# A nanobody against a bacterial CRM domain protein

## The starting design and how it sits

The target is a CRM domain-containing protein from bacteria, possibly just one domain of it. The binder is a nanobody (VHH) of 112 residues.

Target sequence: MPLTPKQKQTLKAQAHALHPIVLIGNNGFTDNVKKEIETGLEAHELIKIRMQQTDRESRKETFKMICDTVHAEAIQLVGKVGILYRESARKNKVKK

Starting nanobody: EVQLVESGGGLVQAGGSLRLSCVASGITVGSNTMAWYRQPPGNERDWVATIIDGGTYYADSVKGRFTVSRDNAKNTLYLQMNSLEPEDTATYYCWDGNNHIWGQGTLVTVSS

In silico complex, binder last:
């Protein structure tokens, strides 16, 4: 489900204080990294990741591929830090 | 030196099928995260599919119609495209996500 501009702005503000929970190292977007991102999205819906690639275009391409592959909304990419969001069935169950 | 060379594109009628190939050198296809992207005429590149060590993942627009696979003996990545629609017309690129290398692309044109 696409996010509205207002929803994206709210998520950016919420993410400001977050610390990265997944590091994309020299081995890139591996199956283990994918599993970590999936776990983080299911638990928190809004997560921050850090990418170590030095090339700006490589980081943009990797971040887009990650978000596409895990079906998450790309909220923001600033420097080496990406913020992504996906609604979680698990958190939807406990929302009361 | 890492190189990716796509082939198999061409003109096909709507409803038809094509199989694209991406032959890699300088890397082992089976160990890298690989993807297919496409660029429709006059538009940005769009994600099509990703293949990781243990799984395959697809854009909603191609899910059920396209299959990504690899043949490690030939160091080749494939994209099987079935039930093609005119909206699938694009230049298709394979991408090595570990080395950030793109192929040159192969053009697929789907006519109605």
């Amino acid at each position: 489900m696409p996010l509205t501009p207002k929803q994206k702005q709210t998520l950016k503000a919420q993410a400001h204080a977050l610390h990265p929970i997944v590091l994309i190292g020299n081995n890139g977007f591996t199956d283990n990294v994918k599993k970590e991102i999936e776990t983080g999205l299911e638990a928190h819906e809004l997560i921050k990741i850090r990418m170590q690639q030095t090339d700006r275009e490589s980081r943009k391409e990797t971040f887009k591929m990650i978000c596409d592959t895990v079906h998450a909304e790309a909220i923001q990419l600033v420097g080496k830090v990406g913020i992504l969001y996906r609604e979680s069935a698990r958190k939807n169950k406990v929302k009361k | 030196e890492v190189q990716l060379v796509e082939s198999g594109g061409g003109l096909v009628q709507a409803g038809g099928s094509l199989r694209l190939s991406c032959v890699a050198s300088g890397i082992t296809v089976g160990s890298n995260t690989m993807a297919w992207y496409r660029q429709p005429p006059g538009n940005e590149r769009d994600w099509v599919a990703t293949i990781i060590d243990g799984g395959t993942y697809y854009a909603d627009s191609v899910k059920g119609r396209f299959t990504v696979s690899r043949d490690n003996a030939k160091n080749t990545l494939y994209l099987q495209m079935n039930s093609l629609e005119p909206e699938d017309t694009a230049t298709y690129y394979c991408w090595d996500g570990n080395n950030h290398i793109w192929g040159q692309g192969t053009l697929v044109t789907v006519s109605s």

Every structure and binding outcome here is a computer prediction, and none comes from a laboratory measurement. Numbering runs sequentially along each chain and follows no antibody scheme.

In the starting model, the binder's T33 in CDR1 hydrogen-bonds to the backbone of target F29 and rests against target M65. In CDR2, T50 hydrogen-bonds to target T69, I52 lies against target F29, D31 and K34, and Y57 covers target K34 and T69. In CDR3, W95 meets target E61 and M65, and H100 meets target Q53 and S58. From the framework, W47 leans on target D68 and T69, and W102 hydrogen-bonds to target E61.

Each mutant makes one change to the running best, which at first is this design.

## Around the three CDRs

Q: Does the D53Q mutant, in CDR2, gain or lose affinity compared with the running best?

A: Neither; predicted affinity is about conserved. The binder's D53 only grazes target D31, and glutamine does the same. Removing a negative charge near an aspartate might seem helpful, but the contact is probably too faint to matter. D53 stays.

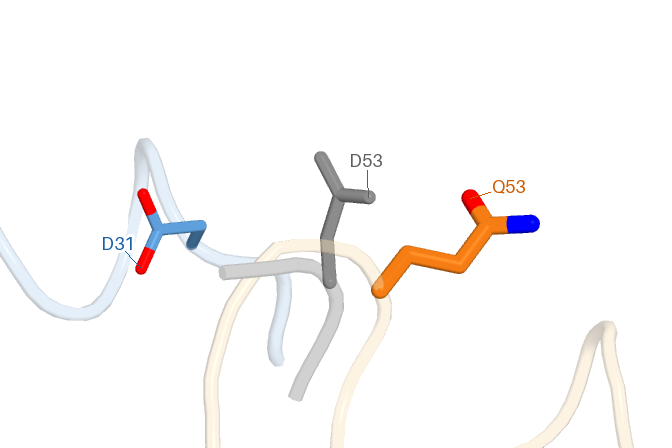
D53Q beside target D31, with the old side chain gray, the new one orange and the target's residues blue. Throughout, dashed lines are the polar contacts of just the one model drawn; the description keeps to bonds found in a majority of the models.

Q: Is the V29I mutant, in CDR1, better, worse or the same for binding?

A: Better, as predicted, and it becomes the running best. Neither valine nor isoleucine has lasting contact with the target here, but the binder's I52 gains contact with target T30. The extra carbon may adjust how the loops sit, an indirect effect that the contacts cannot establish.

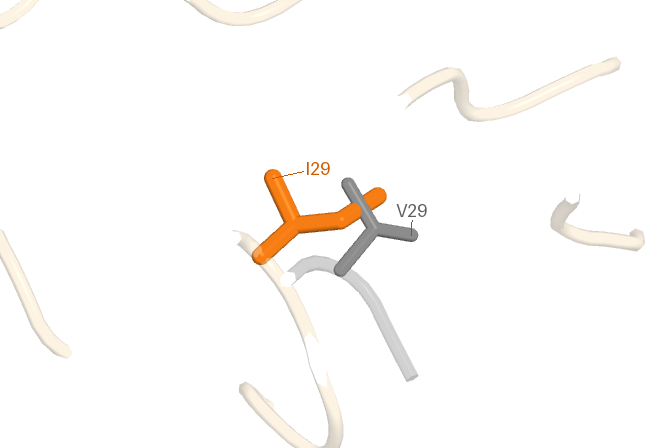
V29I, with no target residue close enough to be drawn.

Q: With H100N, in CDR3, is binding tightened or loosened?

A: Loosened, by the look of the model. Histidine rests against target S58, and asparagine keeps that contact and adds a hydrogen bond. Elsewhere, however, the binder's I52 loses touch with target K34, and its W102 loses the hydrogen bond to target E61. The ring may help seat the nanobody in a way the smaller amide cannot. H100 stays.

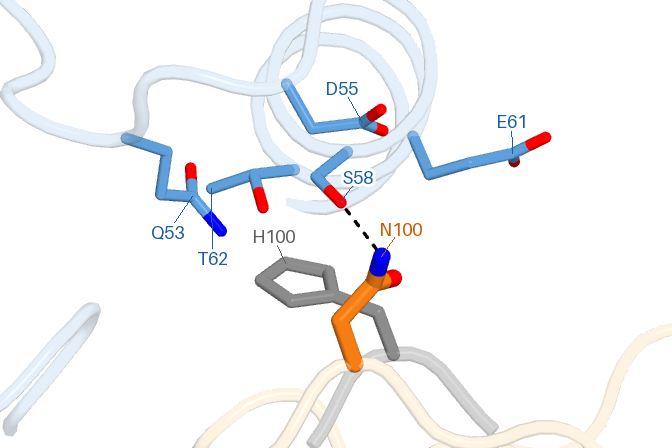
H100N with target Q53, D55, S58, E61 and T62.

Q: If you tried G97K, also in CDR3, what would you anticipate?

A: A steep decline in predicted binding. Glycine just brushes target T62, and with lysine the model finds no reliable way to place the binder. There may be no room for a long, charged side chain, or the loop may need glycine's flexibility. G97 stays.

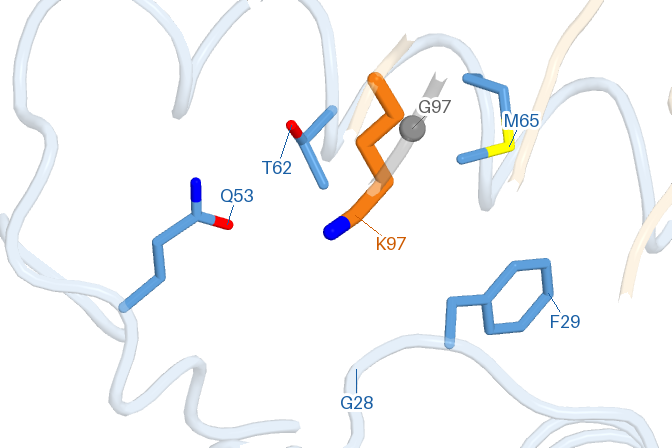
G97K with target G28, F29, Q53, T62 and M65.

## Along CDR2

Q: I need a binder at least as good as the running best. Does T50N clear that bar?

A: No, it is predicted to fall far short. The binder's threonine both touches and hydrogen-bonds to target T69, while the mutant's placement is uncertain. Asparagine can also form hydrogen bonds, but its different reach and lack of a methyl group probably spoil a close fit. T50 stays.

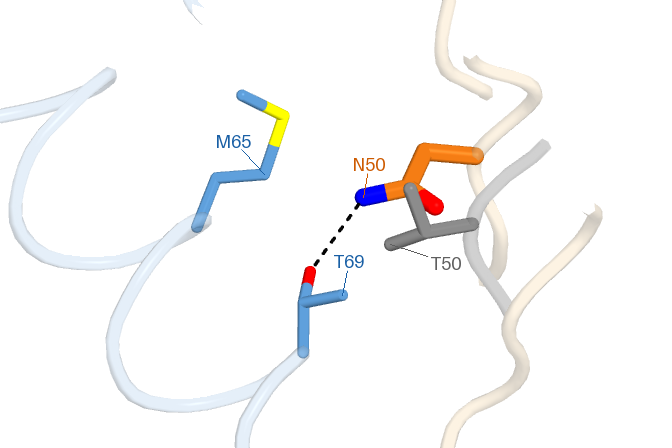
T50N with target M65 and T69.

Q: How does the I52R mutant bind compared with the running best?

A: Much more weakly, in the prediction. Isoleucine nestles against target F29, T30, D31 and K34, and arginine yields no trustworthy arrangement of the complex. Although D31 offers an opposite charge, K34 is positive, and a long, charged side chain seems ill suited to this partly nonpolar patch. The change is dropped.

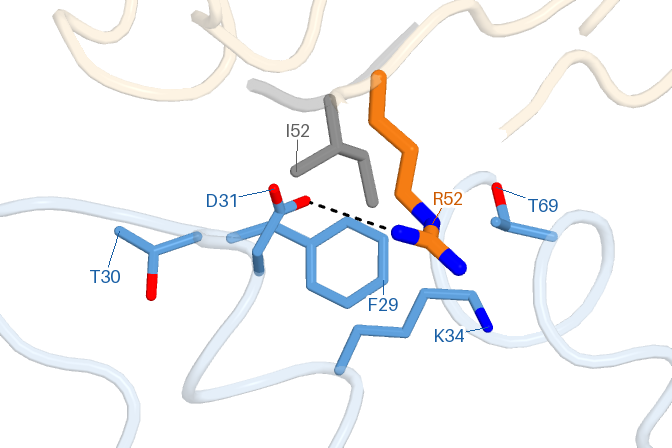
I52R with target F29, T30, D31, K34 and T69.

Q: Does Y58S gain or lose affinity?

A: It loses a great deal of predicted affinity, and the complex is no longer modelled with confidence. The binder's tyrosine has only a glancing contact with target H71, which does not explain so large a loss. Its ring may support the nanobody's own structure. Y58 stays.

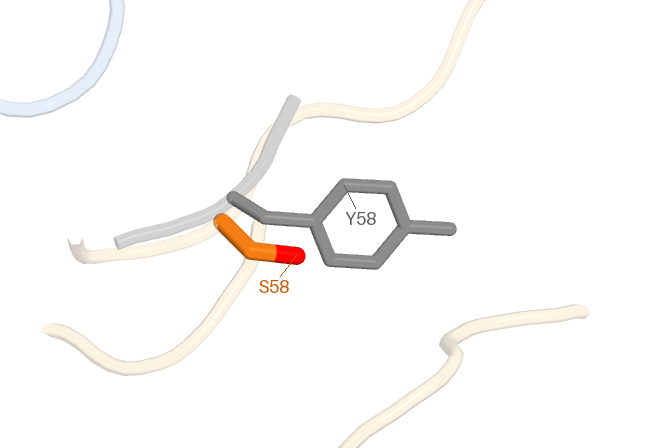
Y58S, with no target residue near enough to be drawn.

## CDR3 and CDR1 near the target's N27 to T30 loop

Q: Is N98D, in CDR3, better, worse or the same?

A: Worse, by the computation. The binder's asparagine skims target N27, whereas aspartate makes no consistent contact. So faint a contact explains little, though the new negative charge may be unwelcome here. N98 stays.

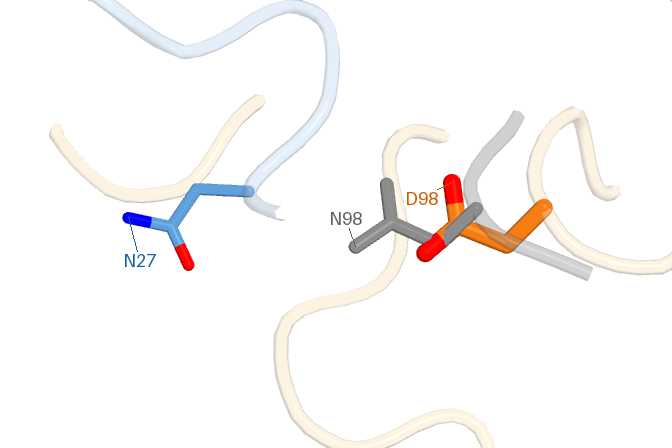
N98D beside target N27.

Q: Does T33R, in CDR1, tighten or loosen binding?

A: It loosens predicted binding greatly. Threonine hydrogen-bonds to the backbone of target F29 and sits against F29 and M65, while the arginine mutant has no dependable docked position. A small hydroxyl-bearing residue can reach the backbone between these nonpolar neighbors, where arginine is probably too large and too charged. T33 stays.

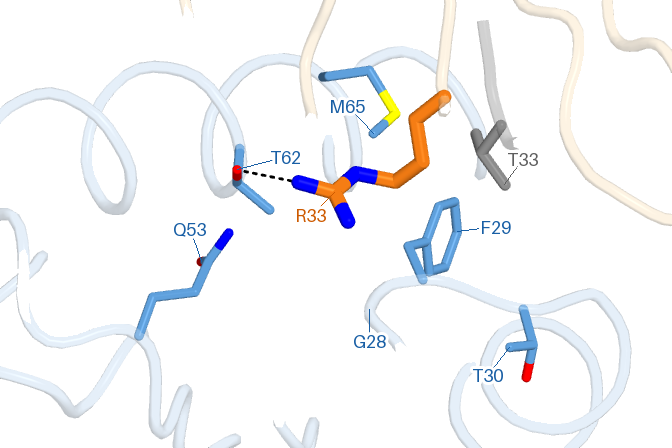
T33R with target G28, F29, T30, Q53, T62 and M65.

## CDR2 facing the target's F29, D31 and K34

Q: What would you anticipate from I52Q?

A: A large decline in predicted binding. Isoleucine's contacts with target F29, T30, D31 and K34 give way to a complex the model cannot settle on. Glutamine is neutral and closer to isoleucine in size than arginine is, which suggests that polarity is itself a problem here. The change is dropped.

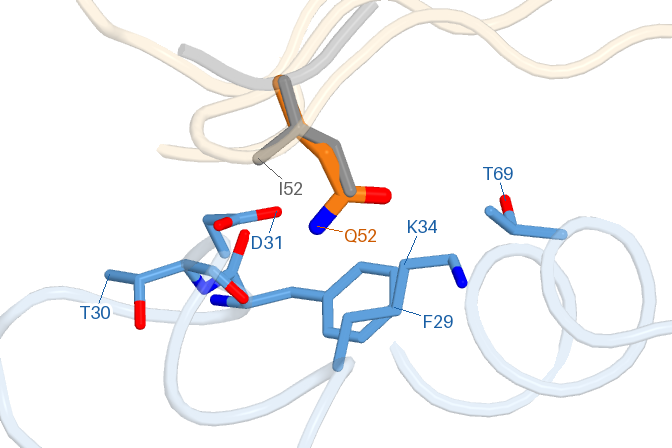
I52Q, laid onto the earlier design's pose, with target F29, T30, D31, K34 and T69.

Q: Is the G54N mutant at least as good as the running best?

A: Yes, it is predicted to surpass it, and it becomes the running best. Glycine lightly touches target D31, and asparagine has no persistent target contact, so the contacts do not explain the gain. Asparagine tolerates turn shapes often occupied by glycine and may steady the loop.

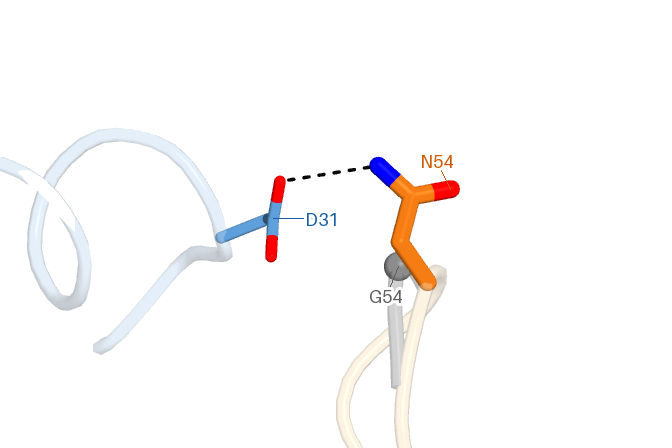
G54N beside target D31.

Q: How does I52L bind compared with the running best?

A: More tightly, as modelled, making it the new running best. Leucine keeps the contacts with target F29, D31 and K34 but gives up T30. Meanwhile, the binder's D53 settles against target D31 and hydrogen-bonds to its backbone, and the backbone of the binder's N54 also bonds to D31. Leucine has the same size and nonpolar character as isoleucine but branches farther out, which may let the loop draw closer.

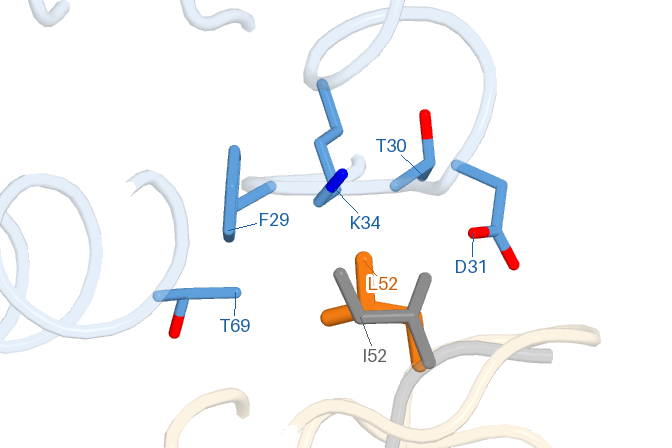
I52L with target F29, T30, D31, K34 and T69.

Q: Does L52W gain or lose affinity?

A: It is predicted to lose affinity heavily. Leucine fits against target F29, D31 and K34, but with tryptophan no convincing complex emerges. Being hydrophobic is apparently not enough, and the double ring is probably too bulky. L52 stays.

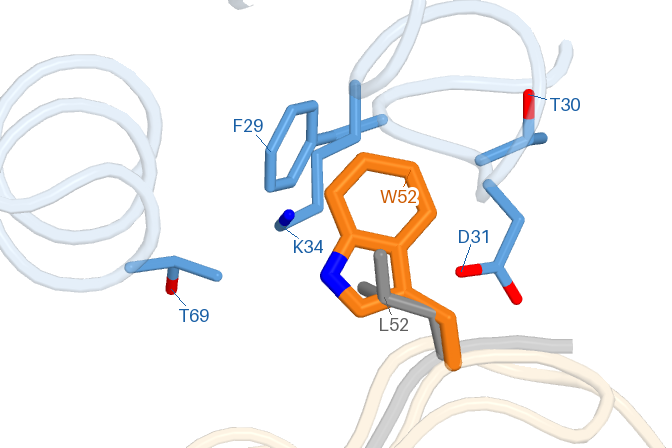
L52W, laid onto the earlier design's pose, with target F29, T30, D31, K34 and T69.

Q: Is L52Y better, worse or the same?

A: Far worse, in the prediction, and the binder's position is again uncertain. In principle, tyrosine could stack with target F29 or hydrogen-bond to target D31. Taken together, the mutants here suggest that the space suits a compact aliphatic side chain. L52 stays.

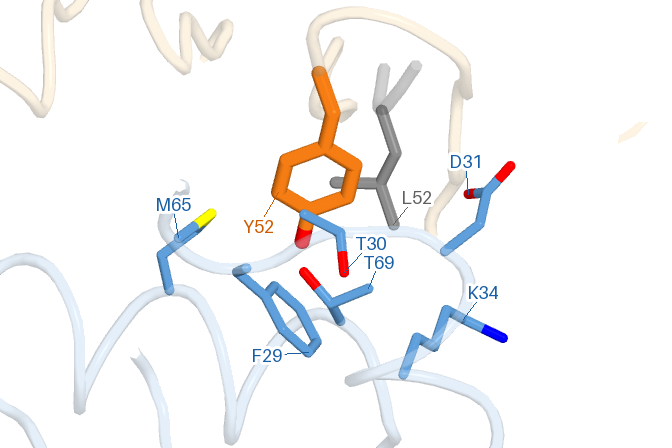
L52Y with target F29, T30, D31, K34, M65 and T69.

## CDR3 and CDR2 at the target's polar patches

Q: With H100F, is binding tightened or loosened?

A: Seemingly neither, going by the prediction. In the running best, histidine hydrogen-bonds to target Q53 and rests on target S58. Phenylalanine lies against both without that bond. Given the decline with asparagine, a flat ring appears to matter more here than hydrogen bonding. H100 stays.

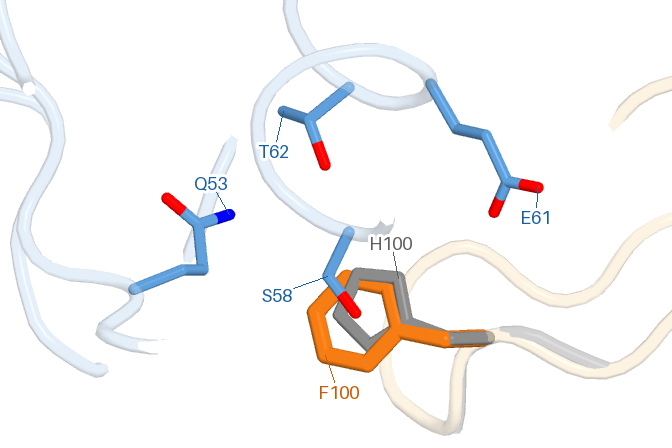
H100F with target Q53, S58, E61 and T62.

Q: If you tried G55N, in CDR2, what would you anticipate?

A: A decline in predicted binding. Glycine hydrogen-bonds to target D31 through its backbone. Asparagine also bonds to D31 and presses against it, but the binder's D53 loses its contact and its hydrogen bond to D31's backbone. The added side chain may displace the loop, costing more than is gained by separating the two aspartates' like charges. G55 stays.

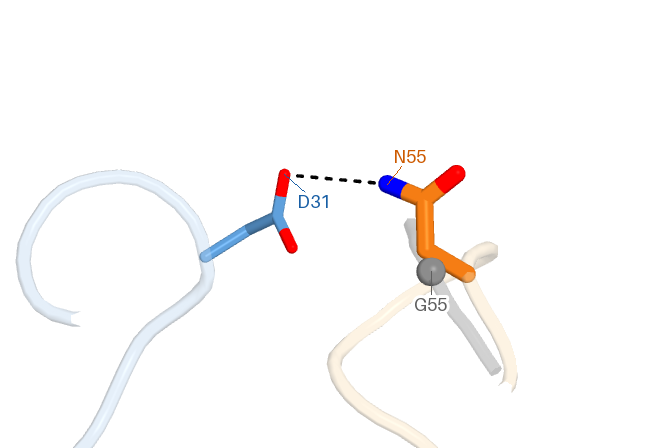
G55N beside target D31.

## The whole interface

The best design overall carries V29I, G54N and I52L. It is predicted to bind far better than the starting design, and its interface is modelled with confidence.

Final nanobody: EVQLVESGGGLVQAGGSLRLSCVASGITIGSNTMAWYRQPPGNERDWVATILDNGTYYADSVKGRFTVSRDNAKNTLYLQMNSLEPEDTATYYCWDGNNHIWGQGTLVTVSS

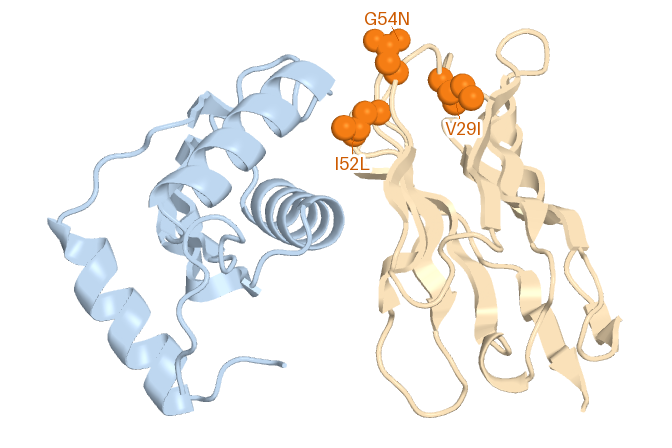
The whole final complex, with the target pale blue, the binder pale orange and the side chains that differ from the start as orange spheres.

## What this target wants from a binder

The predictions favor a close fit around the target's F29, M65 and T69. On the binder, that means small, hydroxyl-bearing threonines at 33 and 50 and a compact aliphatic residue at 52, with leucine ahead of isoleucine.

Target D31 is held by hydrogen bonds from the binder's D53, Y57 and the backbones of N54 and G55, despite D53's like charge. The binder's W47 covers target D68, T69 and H71, its W95 meets target E61 and M65, and its W102 bonds to E61. These tryptophans and Y57 are never changed, so their importance is inferred from contacts alone. Binder position 100 does best with a ring, either histidine or phenylalanine.

Binder residues with little or no side-chain contact also count: the predictions favor I29, N54, G55, Y58, G97 and N98. They disfavor long, charged side chains at 33, 52 and 97, polar or aromatic ones at 52, and asparagine at 50, 55 or 100. A new hydrogen bond is a poor trade when it appears to unsettle contacts elsewhere.